The starting design is an antibody Fv modelled against an ABM domain-containing protein, where it sits across a helical stretch and the loop that follows.

Target: MGSSEEVTLVAIVKTQPGKGERFVELSTQAYNTFAPKEPGRLQFQIIRQDEDASVDSEQTWAVIERYASKEHLAQHRSTDSYSRLFEQFMAEELLSGNPTMFKGKAVEMAHFDRPFDSRKK

Starting design: VH: QVQLVQSGAEVKKPGASVKLSCKASGYSFTSRGMHWVRQAPGQSLEWLGWIYPRIDFNQYSQKFQDRVTITRDTSARTSYMELSSLRSGDTAVYFCARDAIIPDSPALDYWGKGTLVTVSS VL: DIQMTQSPDSLAVSLGERATINCKSSQSVTYDDDGDSRVAWYQQKPGQPPKVLIYWGSKRESGVPDRFSASGSGTDFTLTISSLQAADVAVYYCHQDRQMIYTFGQGTKVEIK

Predicted starting complex, target first:
């Protein structure tokens, strides 16, 4: 199964004032530390919105995830790690609202990826 | 002191809907979960669903998901449960119950006194 | 949803004797990564809402007498009342909340023989 079966998920997450760093910490622990059991999990990236406000305000994050197939995404959502992370978000009151979710497939012909090489003229 | 105060008894005809309320006090309403559980006379407990009020996140029992809606009004510190397409088998006492959602603590730690709903044919 | 099946449906036990209630889940309710069992036990007396006795498999709630204990893992769980007292006449429910979906067993009525 090639890249045409991959599923991309983008979540926009808002964290309560002062809770953003903890959201990153817990998310990083859950996905990077325990991810070896999920071979179909291909990418995990948290992106901080360009910050015009202090850490004492609501912060906005994008979370990008990529899975080898819709079945691998479903497997991830059925893991104990997934449930425990959300339980921890609730227990520490990290979120200020429901995340906005975008799920889809990459358009195979619409991509570009090139390393920067400063030696070229 | 944690209190869950439920609305009064209801008598309904088959095919109608009922909307029950549960007002919370003595804790931060959005920091804990709220469940709805029913018990027909002489019968076992049945879980209907729950809400996490901070982000309006719900999960429902598979048996009831097509007929039950759980909502909240955070300013009123109140959760609501609406059950549609009532039938005589829906005659029961309906409880609300708080979920501590903190690790290493009891689930469903405080319960309302229940609201009797009678569906007469 | 994970189903919880209790046995027996009713149980008559002499005062001071041991009462044992079994609960079996249709799927494991023990988390894979640390072995935590998402099982609780509730006591319900007539006209009252349920009261939690045991949570997270074996943890006794504050104020619950130590004659109540629970054990088990995976799909098989047991509540034990080591020496039944008159105050223990009630219906007992097992309950699971793995992955935030909640289900109760059908209940076991405990009576004095």
């Amino acid at each position: 199964m090639g890249s045409s079966e991959e599923v991309t998920l983008v979540a926009i997450v808002k964290t309560q004032p002062g809770k953003g760093e903890r959201f990153v910490e817990l998310s990083t622990q859950a996905y990077n530390t325990f991810a070896p059991k999920e071979p179909g999990r291909l990418q995990f990236q948290i992106i901080r919105q360009d910050e015009d406000a202090s850490v004492d305000s609501e912060q906005t994050w994008a979370v990008i995830e990529r899975y080898a197939s819709k079945e691998h995404l479903a497997q991830h959502r059925s893991t104990d790690s997934y449930s425990r992370l959300f339980e921890q978000f609730m227990a520490e009151e990290l979120l200020s609202g429901n995340p906005t979710m975008f799920k889809g497939k990459a358009v195979e012909m619409a991509h570009f990826d090139r390393p920067f090489d400063s030696r070229k003229k | 002191q944690v209190q869950l105060v439920q609305s009064g008894a209801e008598v309904k005809k088959p095919g109608a809907s009922v909307k029950l309320s549960c007002k919370a006090s003595g804790y931060s309403f959005t920091s804990r979960g709220m469940h709805w559980v029913r018990q027909a006379p002489g019968q076992s407990l049945e879980w209907l669903g729950w809400i996490y009020p901070r982000i309006d996140f719900n999960q429902y029992s598979q048996k009831f998901q097509d007929r039950v809606t759980i909502t909240r009004d955070t300013s009123a510190r109140t959760s609501y449960m609406e059950l549609s397409s009532l039938r005589s088998g829906d005659t029961a006492v309906y409880f609300c119950a708080r979920d501590a959602i903190i690790p290493d603590s009891p689930a469903l730690d405080y319960w309302g006194k229940g609201t009797l709903v009678t569906v007469s044919s | 949803d994970i189903q919880m099946t209790q046995s027996p449906d009713s149980l008559a036990v002499s005062l001071g004797e041991r009462a044992t209630i079994n609960c079996k889940s249709s799927q494991s309710v023990t988390y894979d990564d640390d072995g935590d069992s998402r099982v609780a036990w509730y006591q319900q007396k007539p006209g009252q809402p349920p009261k939690v006795l045991i949570y997270w498999g074996s943890k006794r709630e504050s104020g619950v007498p130590d004659r109540f204990s629970a054990s088990g893992s995976g799909t098989d769980f047991t509540l034990t009342i080591s020496s039944l007292q008159a105050a223990d006449v009630a219906v007992y429910y097992c309950h699971q909340d793995r992955q935030m979906i909640y289900t109760f067993g059908q209940g076991t009525k405990v009576e004095i023989k």

Binder residues carry H: or L: for the heavy or light chain, target residues have no prefix, and numbering is sequential along each chain. All structures and binding effects here are computed, not measured.

The light chain faces the target's charged D80, R84 and E87, with L:D33, L:D34 and L:D36 forming salt bridges to R84. The heavy chain covers a more hydrophobic patch: H:W50, H:Y52 and H:I101 gather around M90, while H:I55 and H:F57 rest against F86. Nearby, H:R54 pairs with E93.

Each mutant is built on and compared with the reference, the best design so far, beginning with this one.

## Mutant 1

What does H:D104N do, neutralizing a CDR-H3 residue that has no lasting contact with the target?

The prediction puts it level with the reference, which stays. The asparagine makes no steady contact either, so this charge seems to matter little.

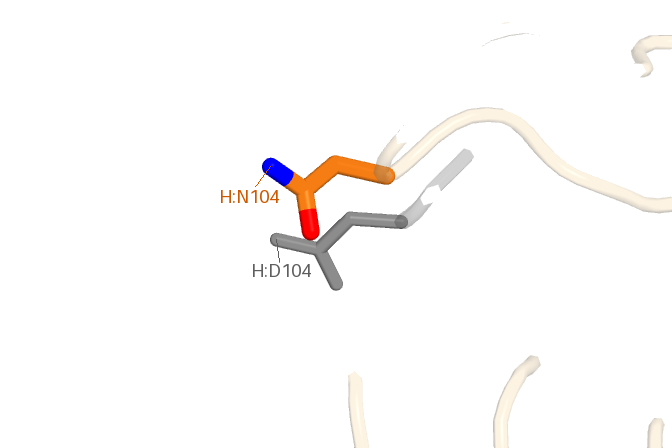
H:D104N, with the old side chain gray and the new one orange; target residues, blue in close-ups, are too distant to appear here. Each close-up shows one of several predicted models, with close polar atoms joined by dashes; a bond that most other predictions lack is treated as absent in the text.

## Mutant 2

H:Y52 lies against M90 and hydrogen-bonds to its backbone, H:P103 grazes Q88 and A91, and L:Y31 touches D80 and R84 while hydrogen-bonding to E87. How does H:Y52M/H:P103N/L:Y31K fare?

It comes out far behind in the prediction and is dropped. The binder cannot be placed reliably. Losing both tyrosines' rings and hydroxyls is a plausible cause, though the mutations cannot be judged separately.

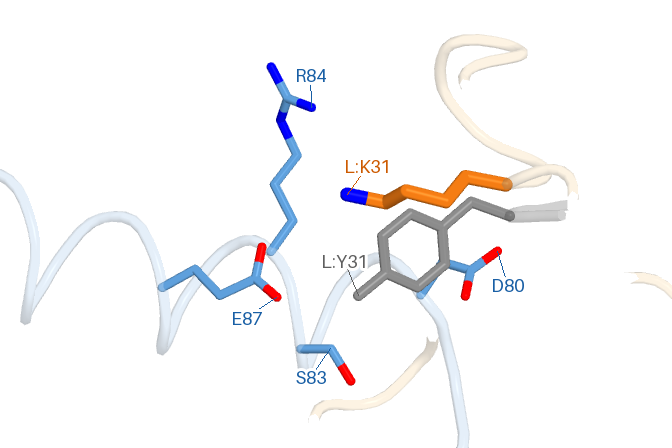
L:Y31K beside D80, S83, R84 and E87.

## Mutant 3

H:I102 brushes A91, and L:R98 forms a salt bridge with D80. L:Q99 touches S83 and hydrogen-bonds to D80 and the S78 backbone. What follows from H:I102K/L:R98K/L:Q99N?

This mutant comes out ahead in the prediction and becomes the reference. L:K98 keeps the salt bridge, L:N99 hydrogen-bonds to S83, H:K102 skims A91 and E93, and L:M100 now reaches M90. The shorter amide may fit the helix better, and the added positive charge may suit its acidic surroundings, but neither effect is isolated.

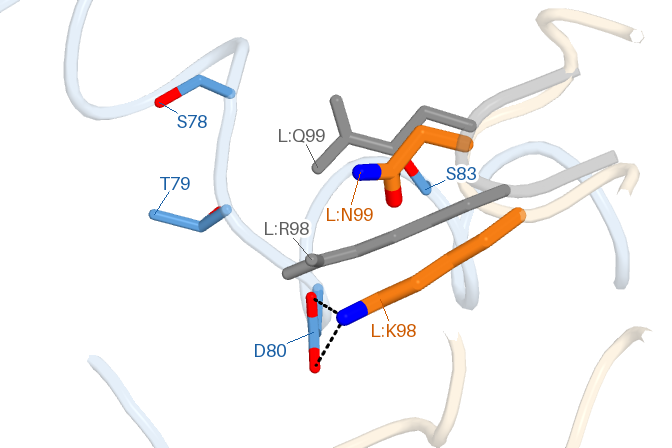
L:Q99N and L:R98K with S78, T79, D80 and S83.

## Mutant 4

H:D56 only just reaches N98, L:R38 pairs with E87, and L:M100 lies against S83, F86, E87 and M90. Where does H:D56N/L:R38L/L:M100Y land?

Ahead in the prediction, so all three mutations carry forward. The binder shifts: L:Y100 settles against F86 and M90, L:L38 grazes E87, and H:N56 brushes G97 and N98. H:Y52 gains a hydrogen bond to E93, while H:I55 leaves F86, L95 and G97 and meets Q16. An aromatic ring on the hydrophobic patch may help offset the lost salt bridge, though the credit belongs to the set.

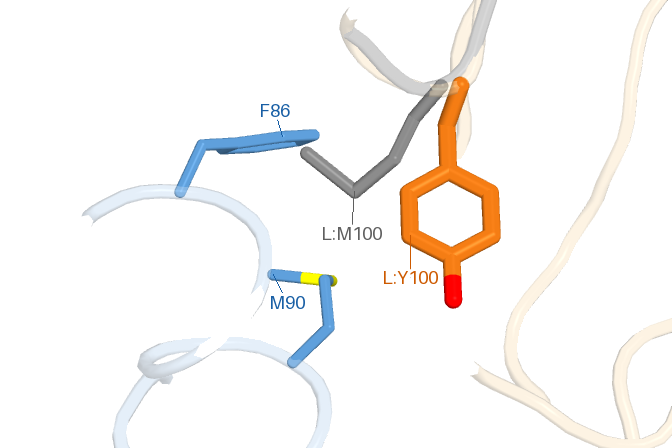
L:M100Y with F86 and M90, the old binder laid onto the new pose.

## Mutant 5

H:K102 now forms a salt bridge with E87, and L:K98 hydrogen-bonds to the S78 backbone. L:D32 hydrogen-bonds through its backbone to D80, despite their like charges. What happens with H:K102T/L:D32L/L:K98G?

The mutant falls far behind in the prediction, and the reference stands. No dependable pose emerges. Losing the lysines' polar contacts may outweigh any relief of repulsion at D80.

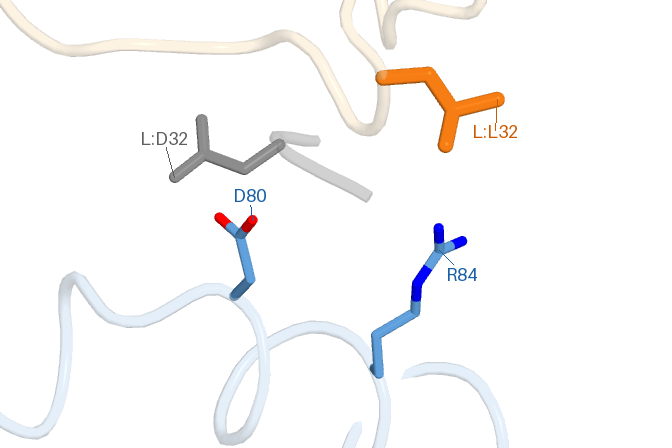
L:D32L near D80 and R84, laid onto the reference pose.

## Mutant 6

H:F57 nestles among F86, M90, L95 and N98, L:L38 grazes E87, and L:Y100 covers F86 and M90. How does H:F57M/L:L38G/L:Y100F compare?

The prediction leaves it far behind, with its placement uncertain, and it is set aside. Removing the H:F57 ring could weaken packing, and glycine could loosen CDR-L1. A role for the tyrosine hydroxyl cannot be excluded.

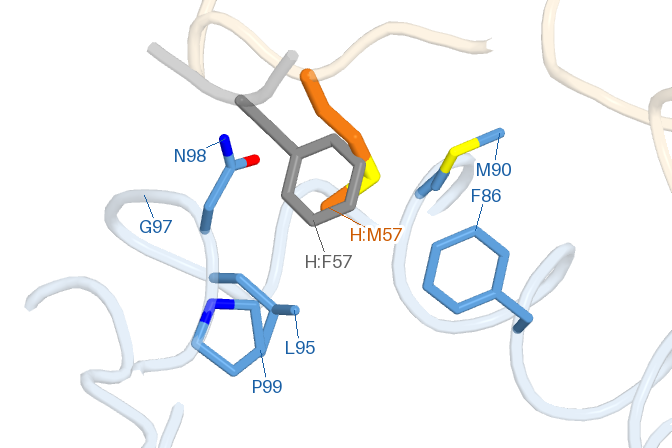
H:F57M among F86, M90, L95 and N98.

## Mutant 7

L:D34 pairs with R84, L:K98 bonds to the S78 backbone, and L:Y100 rests on F86 and M90. What comes of L:D34G/L:K98R/L:Y100M?

It ends up far behind in the prediction and is not kept. There is no trustworthy pose to inspect. The lost salt bridge may matter, and the two restored starting residues may no longer suit the shifted binder.

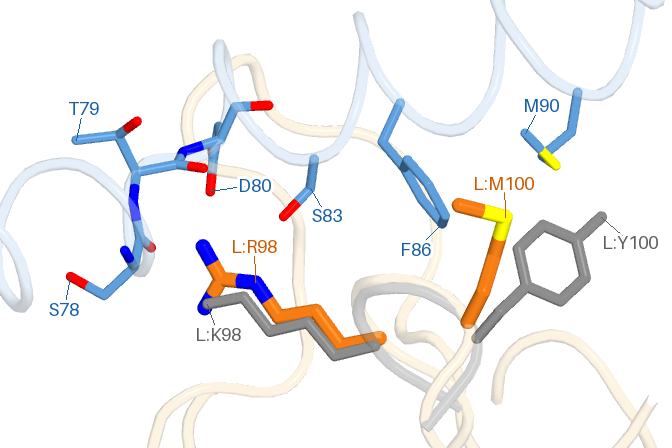
L:Y100M and L:K98R near S78, D80, F86 and M90, laid onto the reference pose.

## Mutant 8

H:N58 hydrogen-bonds through its backbone to the target's N98, H:S105 has no steady partner, and L:Y100 meets F86 and M90. What does H:N58V/H:S105D/L:Y100M do?

It trails far behind in the prediction, without a reliable pose, so the reference holds. Sharing L:Y100M with the previous mutant suggests that the ring matters, but other mutations accompany it both times.

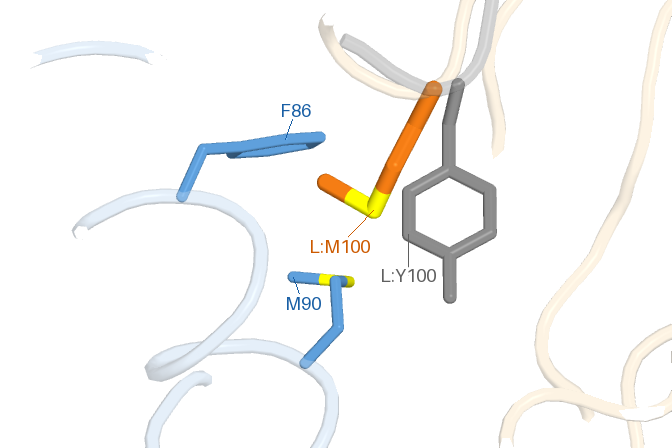
L:Y100M beside F86 and M90, laid onto the reference pose.

## Mutant 9

What if H:F57Y adds a hydroxyl to the ring that touches F86, M90, L95 and N98?

Mutant and reference come out about even in the prediction, and phenylalanine stays. Tyrosine keeps the same partners, suggesting that the ring does the work. New contacts of H:R54 with E93 and L:Y100 with E87 bring no clear advantage.

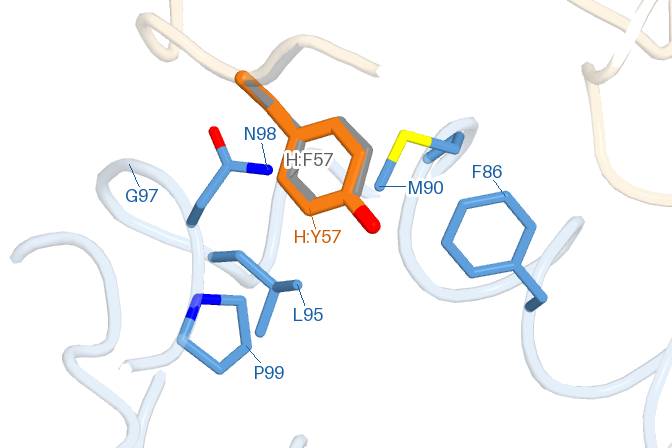
H:F57Y among F86, M90, L95 and N98.

## Mutant 10

H:D99, in CDR-H3, makes no steady contact with the target. How does H:D99S fare?

It comes out ahead in the prediction and is the new reference. Serine has no steady partner either, but H:I101 now leans on M90, H:R54 on E93 and L:Y100 on E87. The last two also appear with H:F57Y, so contacts explain this incompletely. Removing the charge may help the loop settle or ease repulsion from the target's acidic residues.

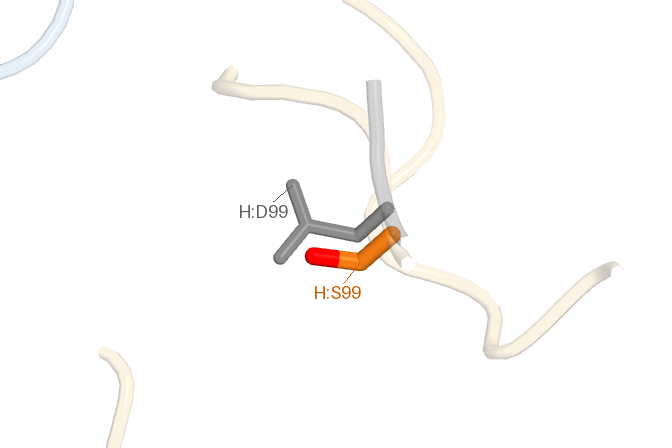
H:D99S, with no target residue close enough to draw.

## Mutant 11

What happens when H:F57L puts a branched aliphatic side chain where the ring meets F86, M90, L95 and N98?

Leucine comes out behind in the prediction and is not adopted. It touches M90, L95 and G97 but misses F86 and N98, and H:I55 loses Q16. It probably cannot span the patch as a broad ring does.

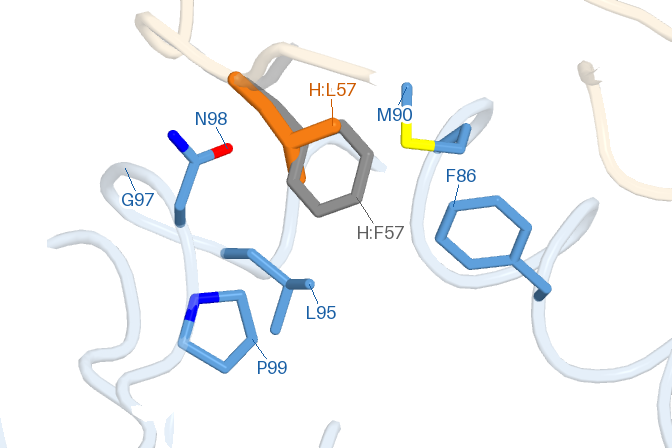
H:F57L with F86, M90, L95, G97 and N98.

## Mutant 12

How does H:F57R fare, replacing that ring among F86, M90, L95 and N98 with a long, positive side chain?

Arginine lands far behind in the prediction, with no well-defined pose, and H:F57 remains. Burying a charge in this largely hydrophobic patch is likely costly, on top of losing the ring.

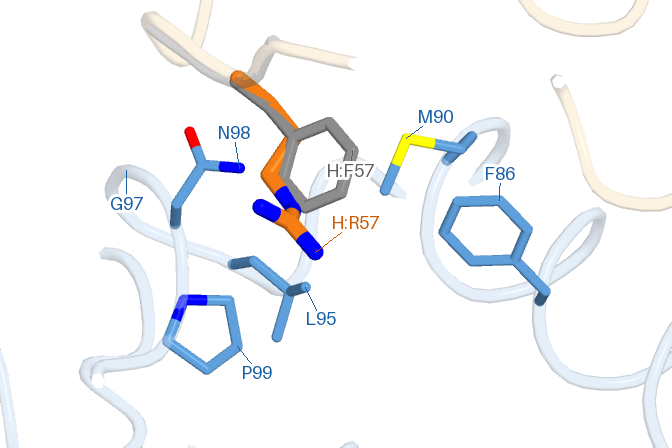
H:F57R near F86, M90, L95 and N98, laid onto the reference pose.

## Mutant 13

H:Y52 touches M90 and hydrogen-bonds to E93. L:Y31 lies along D80, S83 and R84 and hydrogen-bonds to E87, while L:K98 bonds to the S78 backbone. Where does H:Y52F/L:Y31D/L:K98Q come out?

Far behind in the prediction, leaving the reference unchanged. Its pose is unresolved. Phenylalanine lacks the hydroxyl for E93, and aspartate may be repelled by D80 and E87, but each mutation's share is unknown.

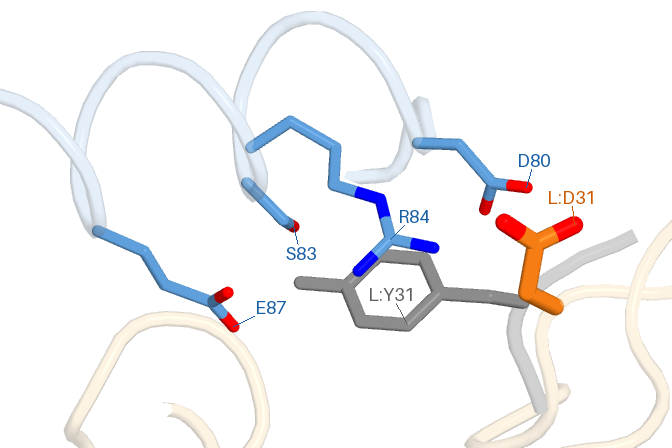
L:Y31D near D80, S83, R84 and E87, laid onto the reference pose.

## Mutant 14

L:D33 pairs with R84 but sits near the like-charged D80. H:Y52 meets M90 and E93, and L:Y31 spans D80, S83, R84 and E87. What results from H:Y52S/L:Y31N/L:D33L?

The prediction places it far behind, with no convincing pose, and it is discarded. Small polar residues probably cannot match the tyrosines' reach, and the missing salt bridge may add to the cost.

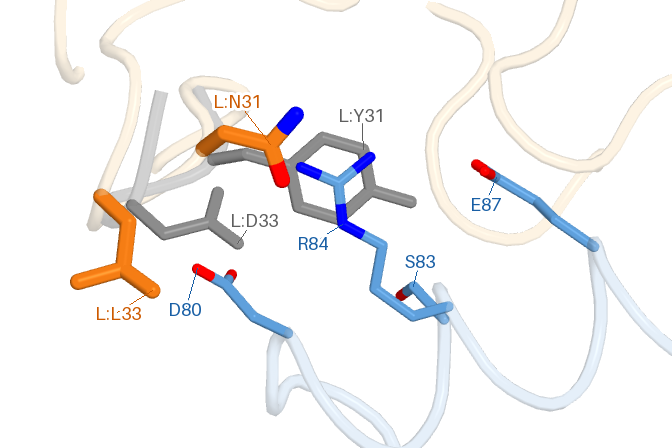
L:Y31N and L:D33L near D80, S83, R84 and E87, laid onto the reference pose.

## What the predictions favor

The best design is mutant 10, which comes out far ahead of the start in the prediction and has a confidently modelled interface. It carries H:D56N/H:D99S/H:I102K/L:R38L/L:R98K/L:Q99N/L:M100Y.

Final design: VH: QVQLVQSGAEVKKPGASVKLSCKASGYSFTSRGMHWVRQAPGQSLEWLGWIYPRINFNQYSQKFQDRVTITRDTSARTSYMELSSLRSGDTAVYFCARSAIKPDSPALDYWGKGTLVTVSS VL: DIQMTQSPDSLAVSLGERATINCKSSQSVTYDDDGDSLVAWYQQKPGQPPKVLIYWGSKRESGVPDRFSASGSGTDFTLTISSLQAADVAVYYCHQDKNYIYTFGQGTKVEIK

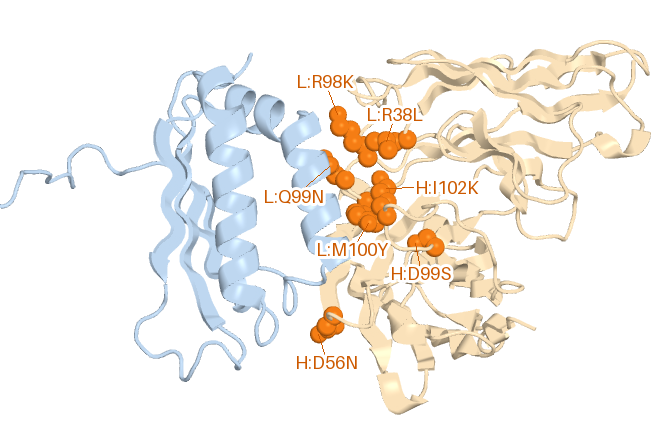
The final complex, with the target pale blue, the binder pale orange and side chains that differ from the start as orange spheres.

The predictions favor aromatic cover over the target's F86, M90 and L95. The clearest case is H:F57, where tyrosine does about as well, but leucine and especially arginine fall behind. H:W50, H:Y52, H:I101 and L:Y100 complete the packing around M90.

Around that patch, the favored design supplies complementary partners: H:R54 and H:Y52 for E93, H:K102 and L:Y31 for E87, L:D33 and L:D34 for R84, L:N99 for S83, and L:K98 for the S78 backbone. Away from direct contact, serine is preferred to aspartate at H:99.

The predictions argue against replacing H:Y52 and L:Y31 together, or stripping the charged partners of R84 and E87 from this design. Those warnings come from combined mutations, so they are less certain for any single position.